# Editing a nanobody against L-dopachrome isomerase

The target was a bacterial L-dopachrome isomerase: MPYLHVHTNVVVGNHTDFLTLCSQATAAALSKPESYVMVELSDQQSMLFAGSDMPLAFVELKSLGLTTGQTAALSKQISELLCEQLHIDPARIYIEFAAPERAMFGWKGGTF

The starting nanobody, numbered sequentially along its chain, was: QVKLQQSGGGLVQPGGSLRLSCAASESISSFYLLGWYRQAPGNQRELVATIFRNGLINYADSVKGRFTISRDNAKNTVYLQMNNLEPGDTAVYYCNLLKLLGGGGSANYWGQGTQVTVSS

Structure prediction before any mutation:
Amino acid sequence: MPYLHVHTNVVVGNHTDFLTLCSQATAAALSKPESYVMVELSDQQSMLFAGSDMPLAFVELKSLGLTTGQTAALSKQISELLCEQLHIDPARIYIEFAAPERAMFGWKGGTF
Amino acid sequence: QVKLQQSGGGLVQPGGSLRLSCAASESISSFYLLGWYRQAPGNQRELVATIFRNGLINYADSVKGRFTISRDNAKNTVYLQMNNLEPGDTAVYYCNLLKLLGGGGSANYWGQGTQVTVSS
């Protein structure tokens, strides 16, 4: 059950278009049904990196069964998306990947 | 405006093979995501196989080991090789190419659909 959260200080002009793109890209990148993908955008945030407020992003990707064998390619895919869509230098993008334990991940009134 | 022409579908017996093709009217090497999706009557469209510009390839669990996505940049064509077909693979198959546009936009281009029927 993928969850993608993009935090950025950049203004995203069309939230719906950006969220729709992220949802499709996340589903494809993880080979999971898009019906299970949740995407969140926090734009126009007060953020600093290396003492600078130049464009930047912090991204969280949580998914059951996510492996360390996948994360290098996912990092490239997400960074490329943000660079082209939001004009953020890849050197100013941090991504945190997580694979929650099934019993610690809730859905539909239960756990996995 | 990118145009996609699909070919290669049809009727096949269980255990058989088909190769789907999706020829684009422009270079596919710059597209962010190339993919195959399918839709059976009464169901949602589902992902089958994708290939990202960075080389990442993914398959739906139901087709892993049986299907192979590939591309030929010289022919601007995306392929889906389908082996060991099962009745559950019966669907209309669509190719999809996702282009990132300048100014933050994106565009999805869809092929016309190709029927695949697996039946004895």

None of these binders was made or assayed, so every structure and binding effect described is a prediction.

## N54H and N96V

The first mutant combined N54H in CDR2 with N96V in CDR3, and predicted binding was essentially unchanged. Asn54 had only grazed the target, whereas the histidine rested against its Lys76 and Gln77. Valine at 96 could not keep the hydrogen bond to target Gln24. A gain may have offset a loss, or neither mattered much. The starting design remained the parent sequence.

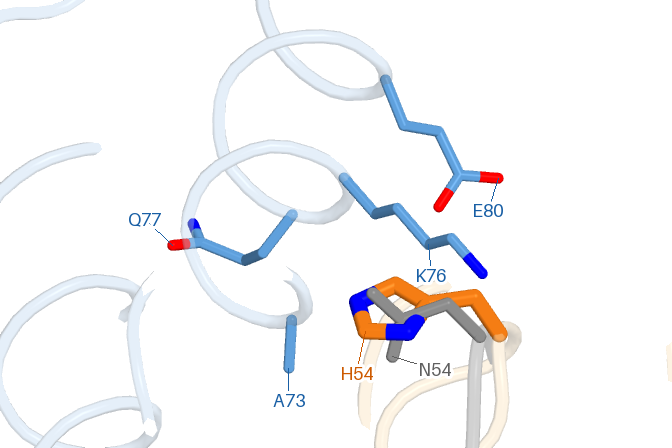
N54H is shown near target Lys76 and Gln77, with the old side chain gray, the new one orange and target residues blue. Dashes in these pictures mark polar contacts in a single prediction; a bond that most other predictions lack is treated as absent in the text.

## L98G and L100K

With L98G and L100K in CDR3, predicted binding was far weaker. Both leucines had covered target Leu21, and Leu100 also reached Leu81 and Glu84. The mutant could not be placed reliably on the target, plausibly because removing one side chain and charging the other spoiled a hydrophobic patch.

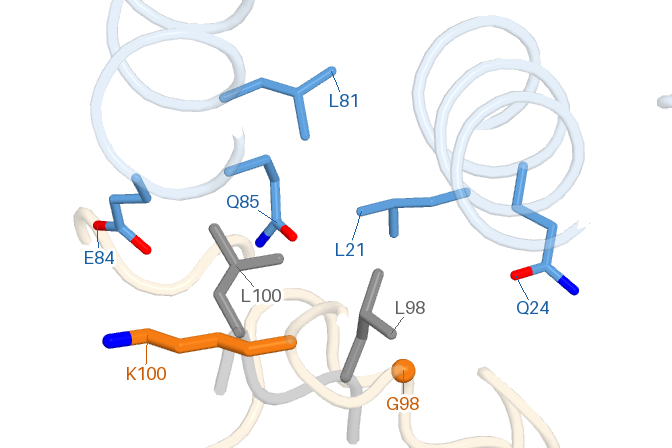
L98G and L100K are shown with target Leu21, Leu81 and Glu84.

## F52T and G104Y

Pairing F52T in CDR2 with G104Y in CDR3 was expected to hurt greatly. Phe52 had lain against target Ala28, Ala29 and Gln77, while the Gly104 backbone hydrogen-bonded to Gln85. No dependable binding mode emerged. Threonine may have covered too little surface, or tyrosine may have distorted the glycine-rich loop.

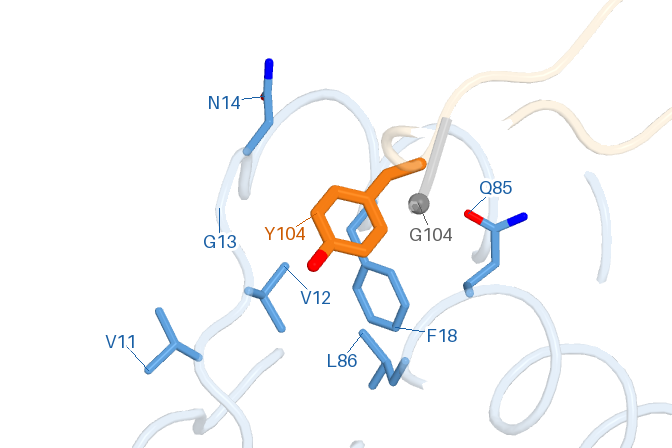
G104Y is shown near target Phe18, Gln85 and Leu86.

## L33Q and R53H

L33Q in CDR1 and R53H in CDR2 were together expected to reduce affinity sharply, and the complex became uncertain. Glutamine put a polar group where Leu33 had met target Ala28. Histidine, shorter and mostly neutral, was probably a poor substitute for Arg53 in its salt bridges to target Glu80 and Glu84.

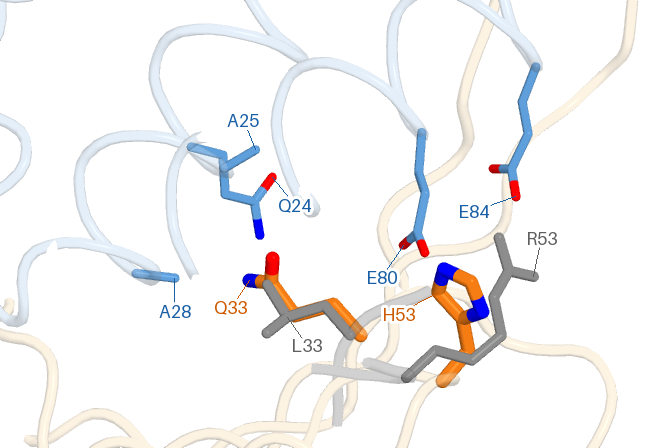
L33Q and R53H are shown with target Ala28, Glu80 and Glu84.

## F52N and G104S

Predicted binding was much weaker for F52N with G104S, and the mutant's position was unresolved. Even a small serine at 104 accompanied a large loss, which pointed toward the missing Phe52 ring over target Ala28 and Ala29. A strict need for glycine at 104 remained possible.

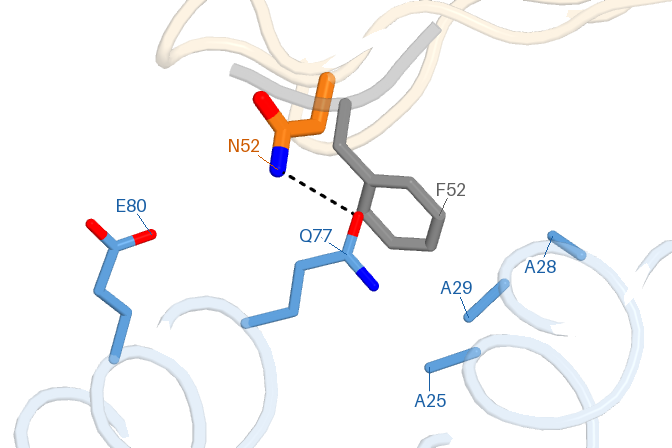
F52N is shown beside target Ala28, Ala29 and Gln77.

## F52S and R53N

The CDR2 edits F52S and R53N were expected to hurt severely, leaving no trustworthy model of the complex. They removed both the ring covering the target's alanines and the charge facing its glutamates. Every small polar replacement for Phe52 had fared badly, though always alongside another edit.

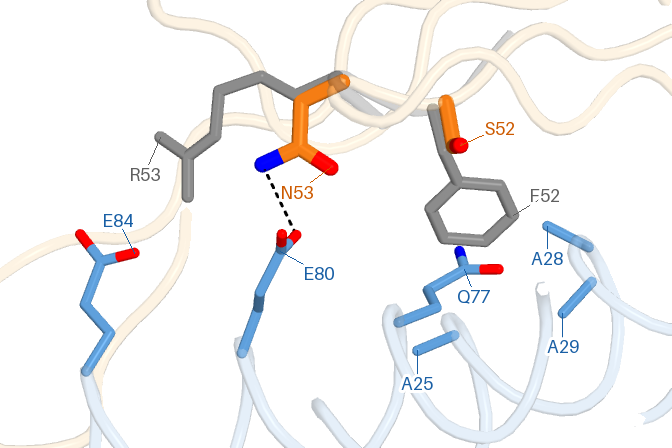
F52S and R53N are shown with target Ala28, Ala29, Glu80 and Glu84.

## L56F and G105L

L56F in CDR2 with G105L in CDR3 was expected to enhance affinity. Leu56 had contacted target Ala29 and Ala73; phenylalanine lay against Ala73 and Lys76. Gly105 had only brushed target Gln85, but leucine reached Asn14 and Asp17, and its backbone hydrogen-bonded to Gln85. The added nonpolar surface perhaps outweighed a hydrogen bond lost between binder Asn58 and target Ser31. This mutant became the parent sequence.

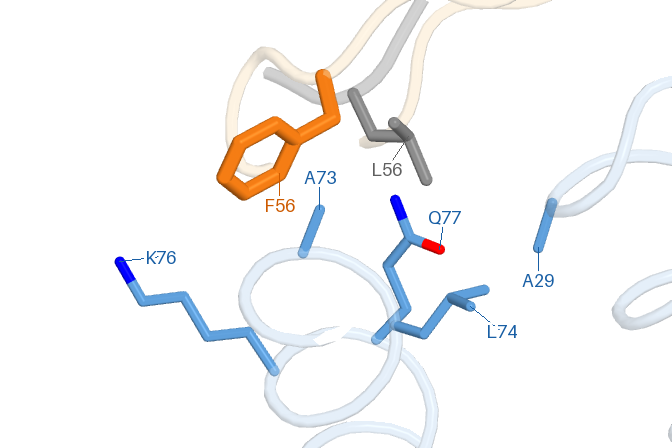
L56F is shown near target Ala29, Ala73 and Lys76.

## N54D and N58G

Predicted binding was stronger with N54D and N58G, both in CDR2. Asp54 settled against target Lys76, a complementary charge, although it also lay near the negative Glu80. Gly58 gave up hydrogen bonds to the backbone of target Ala28 and Ala29, while binder Phe56 gained contact with Gln77. The loop may have seated better overall, but neither edit could be credited alone. Both were carried into the parent sequence.

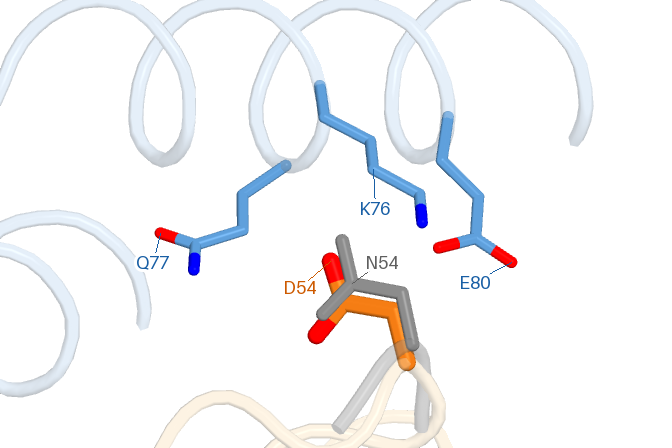
N54D is shown with target Lys76, Gln77 and Glu80.

## G58H and L101N

G58H in CDR2 and L101N in CDR3 were expected to reduce affinity greatly. His58 hydrogen-bonded to the backbone of target Ala29, and the Asn101 backbone to Gln85, where the old residues had made little contact. However, binder Phe56 lost target Gln77, and Leu100 and Gly102 lost Gln85. The new bonds apparently came at the cost of the surrounding fit.

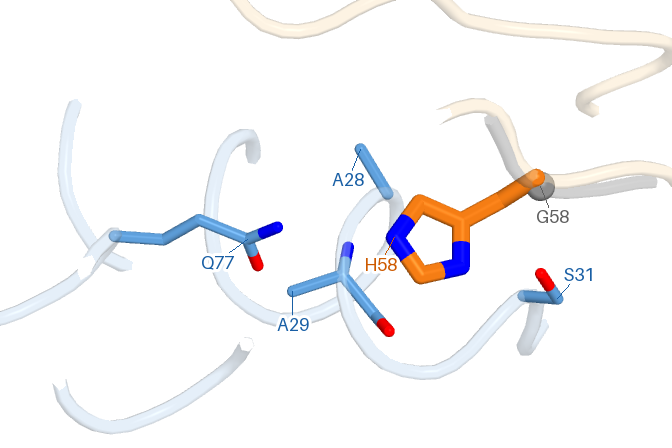
G58H is shown beside target Ala28, Ala29 and Ser31.

## G103N and L105M

Predicted binding stayed about level after G103N and L105M in CDR3, so the parent sequence was kept. Both positions preserved their backbone hydrogen bonds to target Gln85, which need no particular side chain. Methionine lost leucine's contacts with target Asn14 and Asp17, suggesting that these contributed little.

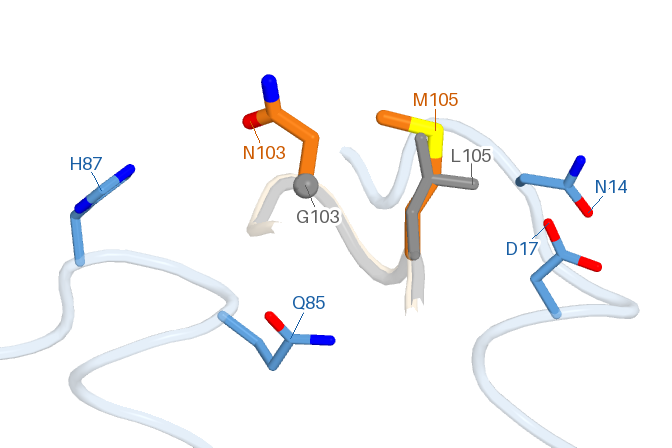
G103N and L105M are shown with target Asn14, Asp17 and Gln85.

## Y32L and R53W

Combining Y32L in CDR1 with R53W made predicted binding far weaker, with no convincing placement. Tyr32 had hydrogen-bonded to the backbone of target Gln77 and leaned on Glu80 and Leu81. Leucine lacked its hydroxyl and reach, while tryptophan could not replace the salt bridges of Arg53. Either loss could have been responsible.

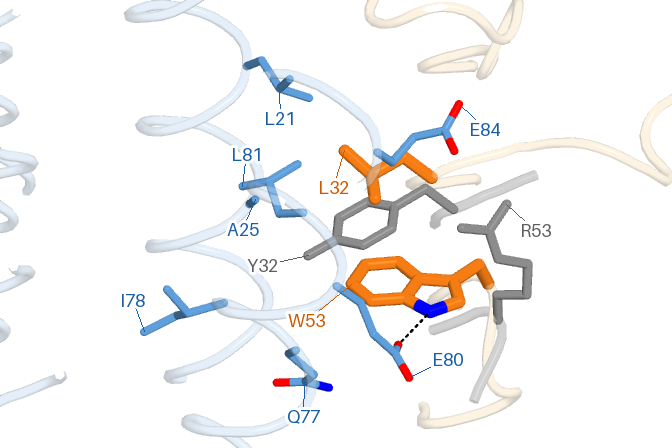
Y32L and R53W are shown with target Gln77, Glu80, Leu81 and Glu84.

## Y32M and S106V

Y32M with the CDR3 edit S106V was expected to hurt considerably. Met32 gave up tyrosine's contacts and only skimmed target Leu21 and Ala25. Val106 kept serine's contact with Leu21 and added Asp17, and binder Phe56 reached Ala29. Elsewhere, the Arg53 bridge to target Glu80 disappeared, as did the contacts of Asp54 with Lys76 and Leu105 with Asp17. Tyrosine may therefore have helped position its neighbors.

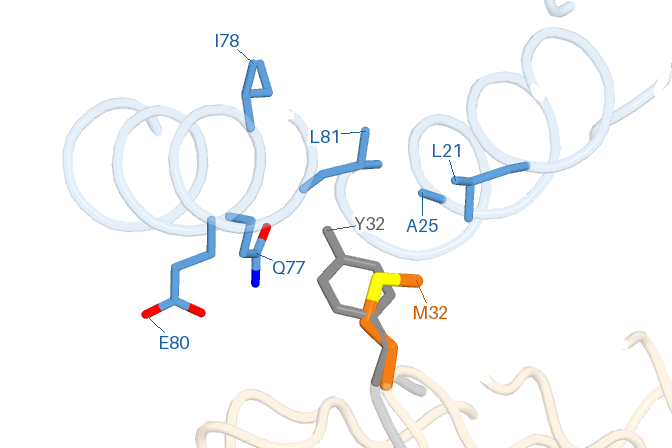
Y32M is shown among target Leu21, Ala25, Gln77 and Leu81.

## G58E and Y59W

For G58E and Y59W in CDR2, predicted binding was much weaker and the binding mode unclear. Gly58 had lightly touched target Ser31, to which the Tyr59 backbone hydrogen-bonded. Since histidine at 58 had also accompanied a large loss, space there may have been limited, although tryptophan could equally have disturbed the fit.

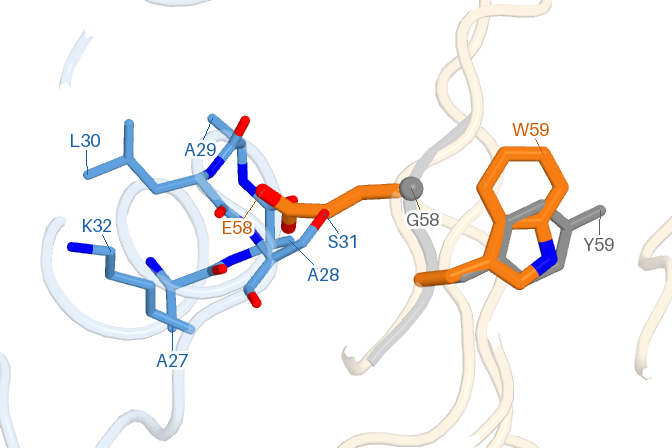
G58E and Y59W are overlaid on the parent sequence's pose near target Ala28, Ala29 and Ser31.

## R53K and N108Q

R53K with N108Q in CDR3 was expected to reduce affinity. Gln108 preserved the hydrogen bond to target Gln24. Lys53 bridged to Glu80 but no longer to Glu84, and binder Asp54 ceased to sit near Glu80. The lost bridge was the likelier cause, since arginine's broad guanidinium group can span neighboring carboxylates more readily than lysine's amine.

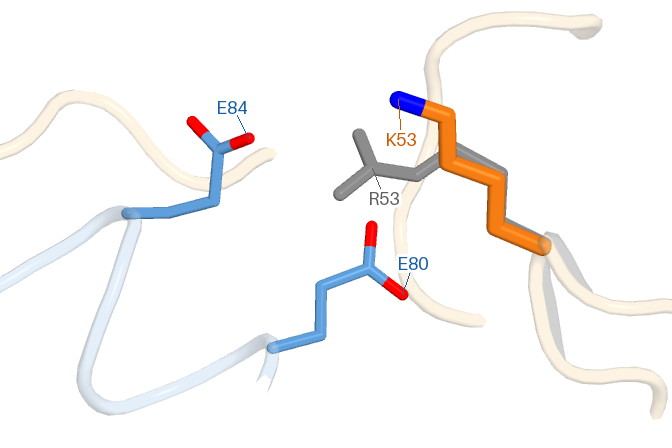
R53K is shown facing target Glu80 and Glu84.

## T50S and L105I

T50S in CDR2 and L105I had little effect on predicted binding and were not adopted. Serine, lacking threonine's methyl, largely withdrew from target Ala28. Ile105 lost Asn14 but retained Asp17 and the backbone bond to Gln85. A new hydrogen bond from framework Tyr37 to target Gln24 may have compensated.

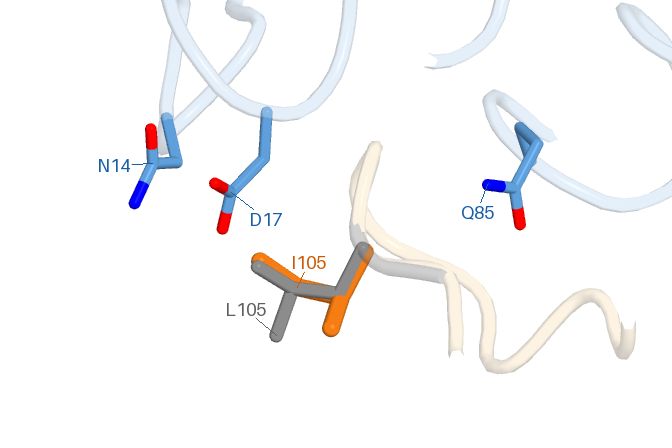
L105I is shown with target Asn14, Asp17 and Gln85.

## Y32E and L33F

The CDR1 edits Y32E and L33F were expected to hurt badly, and no reliable complex was found. Glutamate replaced the ring beside target Glu80 and Leu81 with a potentially repulsive charge. Phenylalanine may also have been too bulky for the site Leu33 occupied against target Ala28.

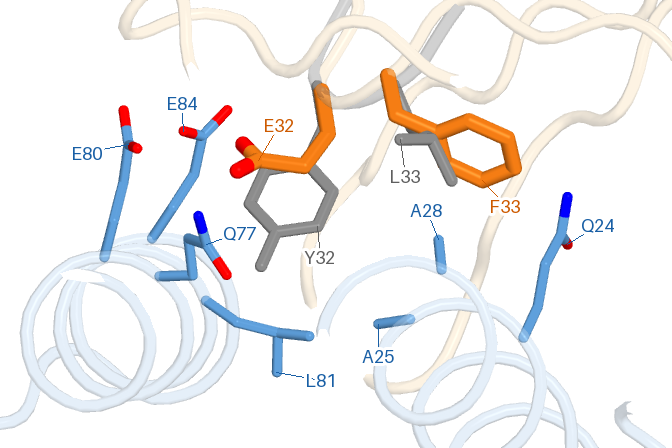
Y32E and L33F are overlaid on the parent sequence's pose near target Ala28, Glu80 and Leu81.

## L100I and S106G

Predicted binding was weaker with L100I and S106G in CDR3. Ile100 kept target Glu84 and Gln85 but exchanged Leu21 for Leu81, and Gly106 also lost Leu21. A backbone bond to Gln85 passed from binder Gly102 to Gly104. Uncovering the target's hydrophobic Leu21 was a plausible reason for the decline.

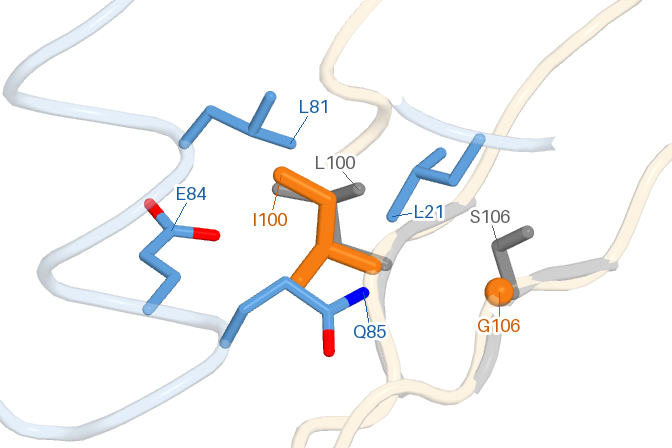
L100I and S106G are shown with target Leu21, Leu81, Glu84 and Gln85.

## The resulting design

The best design carried N54D, L56F, N58G and G105L. Its interface was modelled with confidence, and its predicted binding was far stronger than that of the starting nanobody.

Its sequence was: QVKLQQSGGGLVQPGGSLRLSCAASESISSFYLLGWYRQAPGNQRELVATIFRDGFIGYADSVKGRFTISRDNAKNTVYLQMNNLEPGDTAVYYCNLLKLLGGGLSANYWGQGTQVTVSS

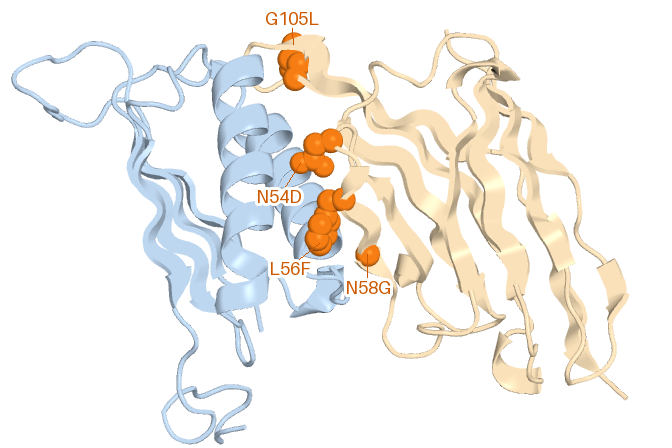
The final complex is shown with the target pale blue, the binder pale orange and the side chains that differ from the start as orange spheres.

## What the predictions favored

The predictions favored nonpolar cover for the target's helices: binder Phe52 and Leu33 over Ala28 and its surroundings, and Leu98 and Leu100 over Leu21. They also favored Tyr32, with a ring against target Leu81 and a hydroxyl for the Gln77 backbone, and Arg53, which spanned Glu80 and Glu84. Because edits came in pairs, these preferences were inferences.

At the edges, the favored combination was an aromatic residue at binder position 56, aspartate at 54 beside target Lys76, and glycine at 58. The glycine-rich CDR3 engaged target Gln85 and Phe18 through its backbone, and position 105 accepted leucine, isoleucine or methionine.

The changes to avoid were small polar residues at 52, loss of tyrosine at 32 or arginine at 53, added bulk around 58 and 59, and edits that uncovered target Leu21.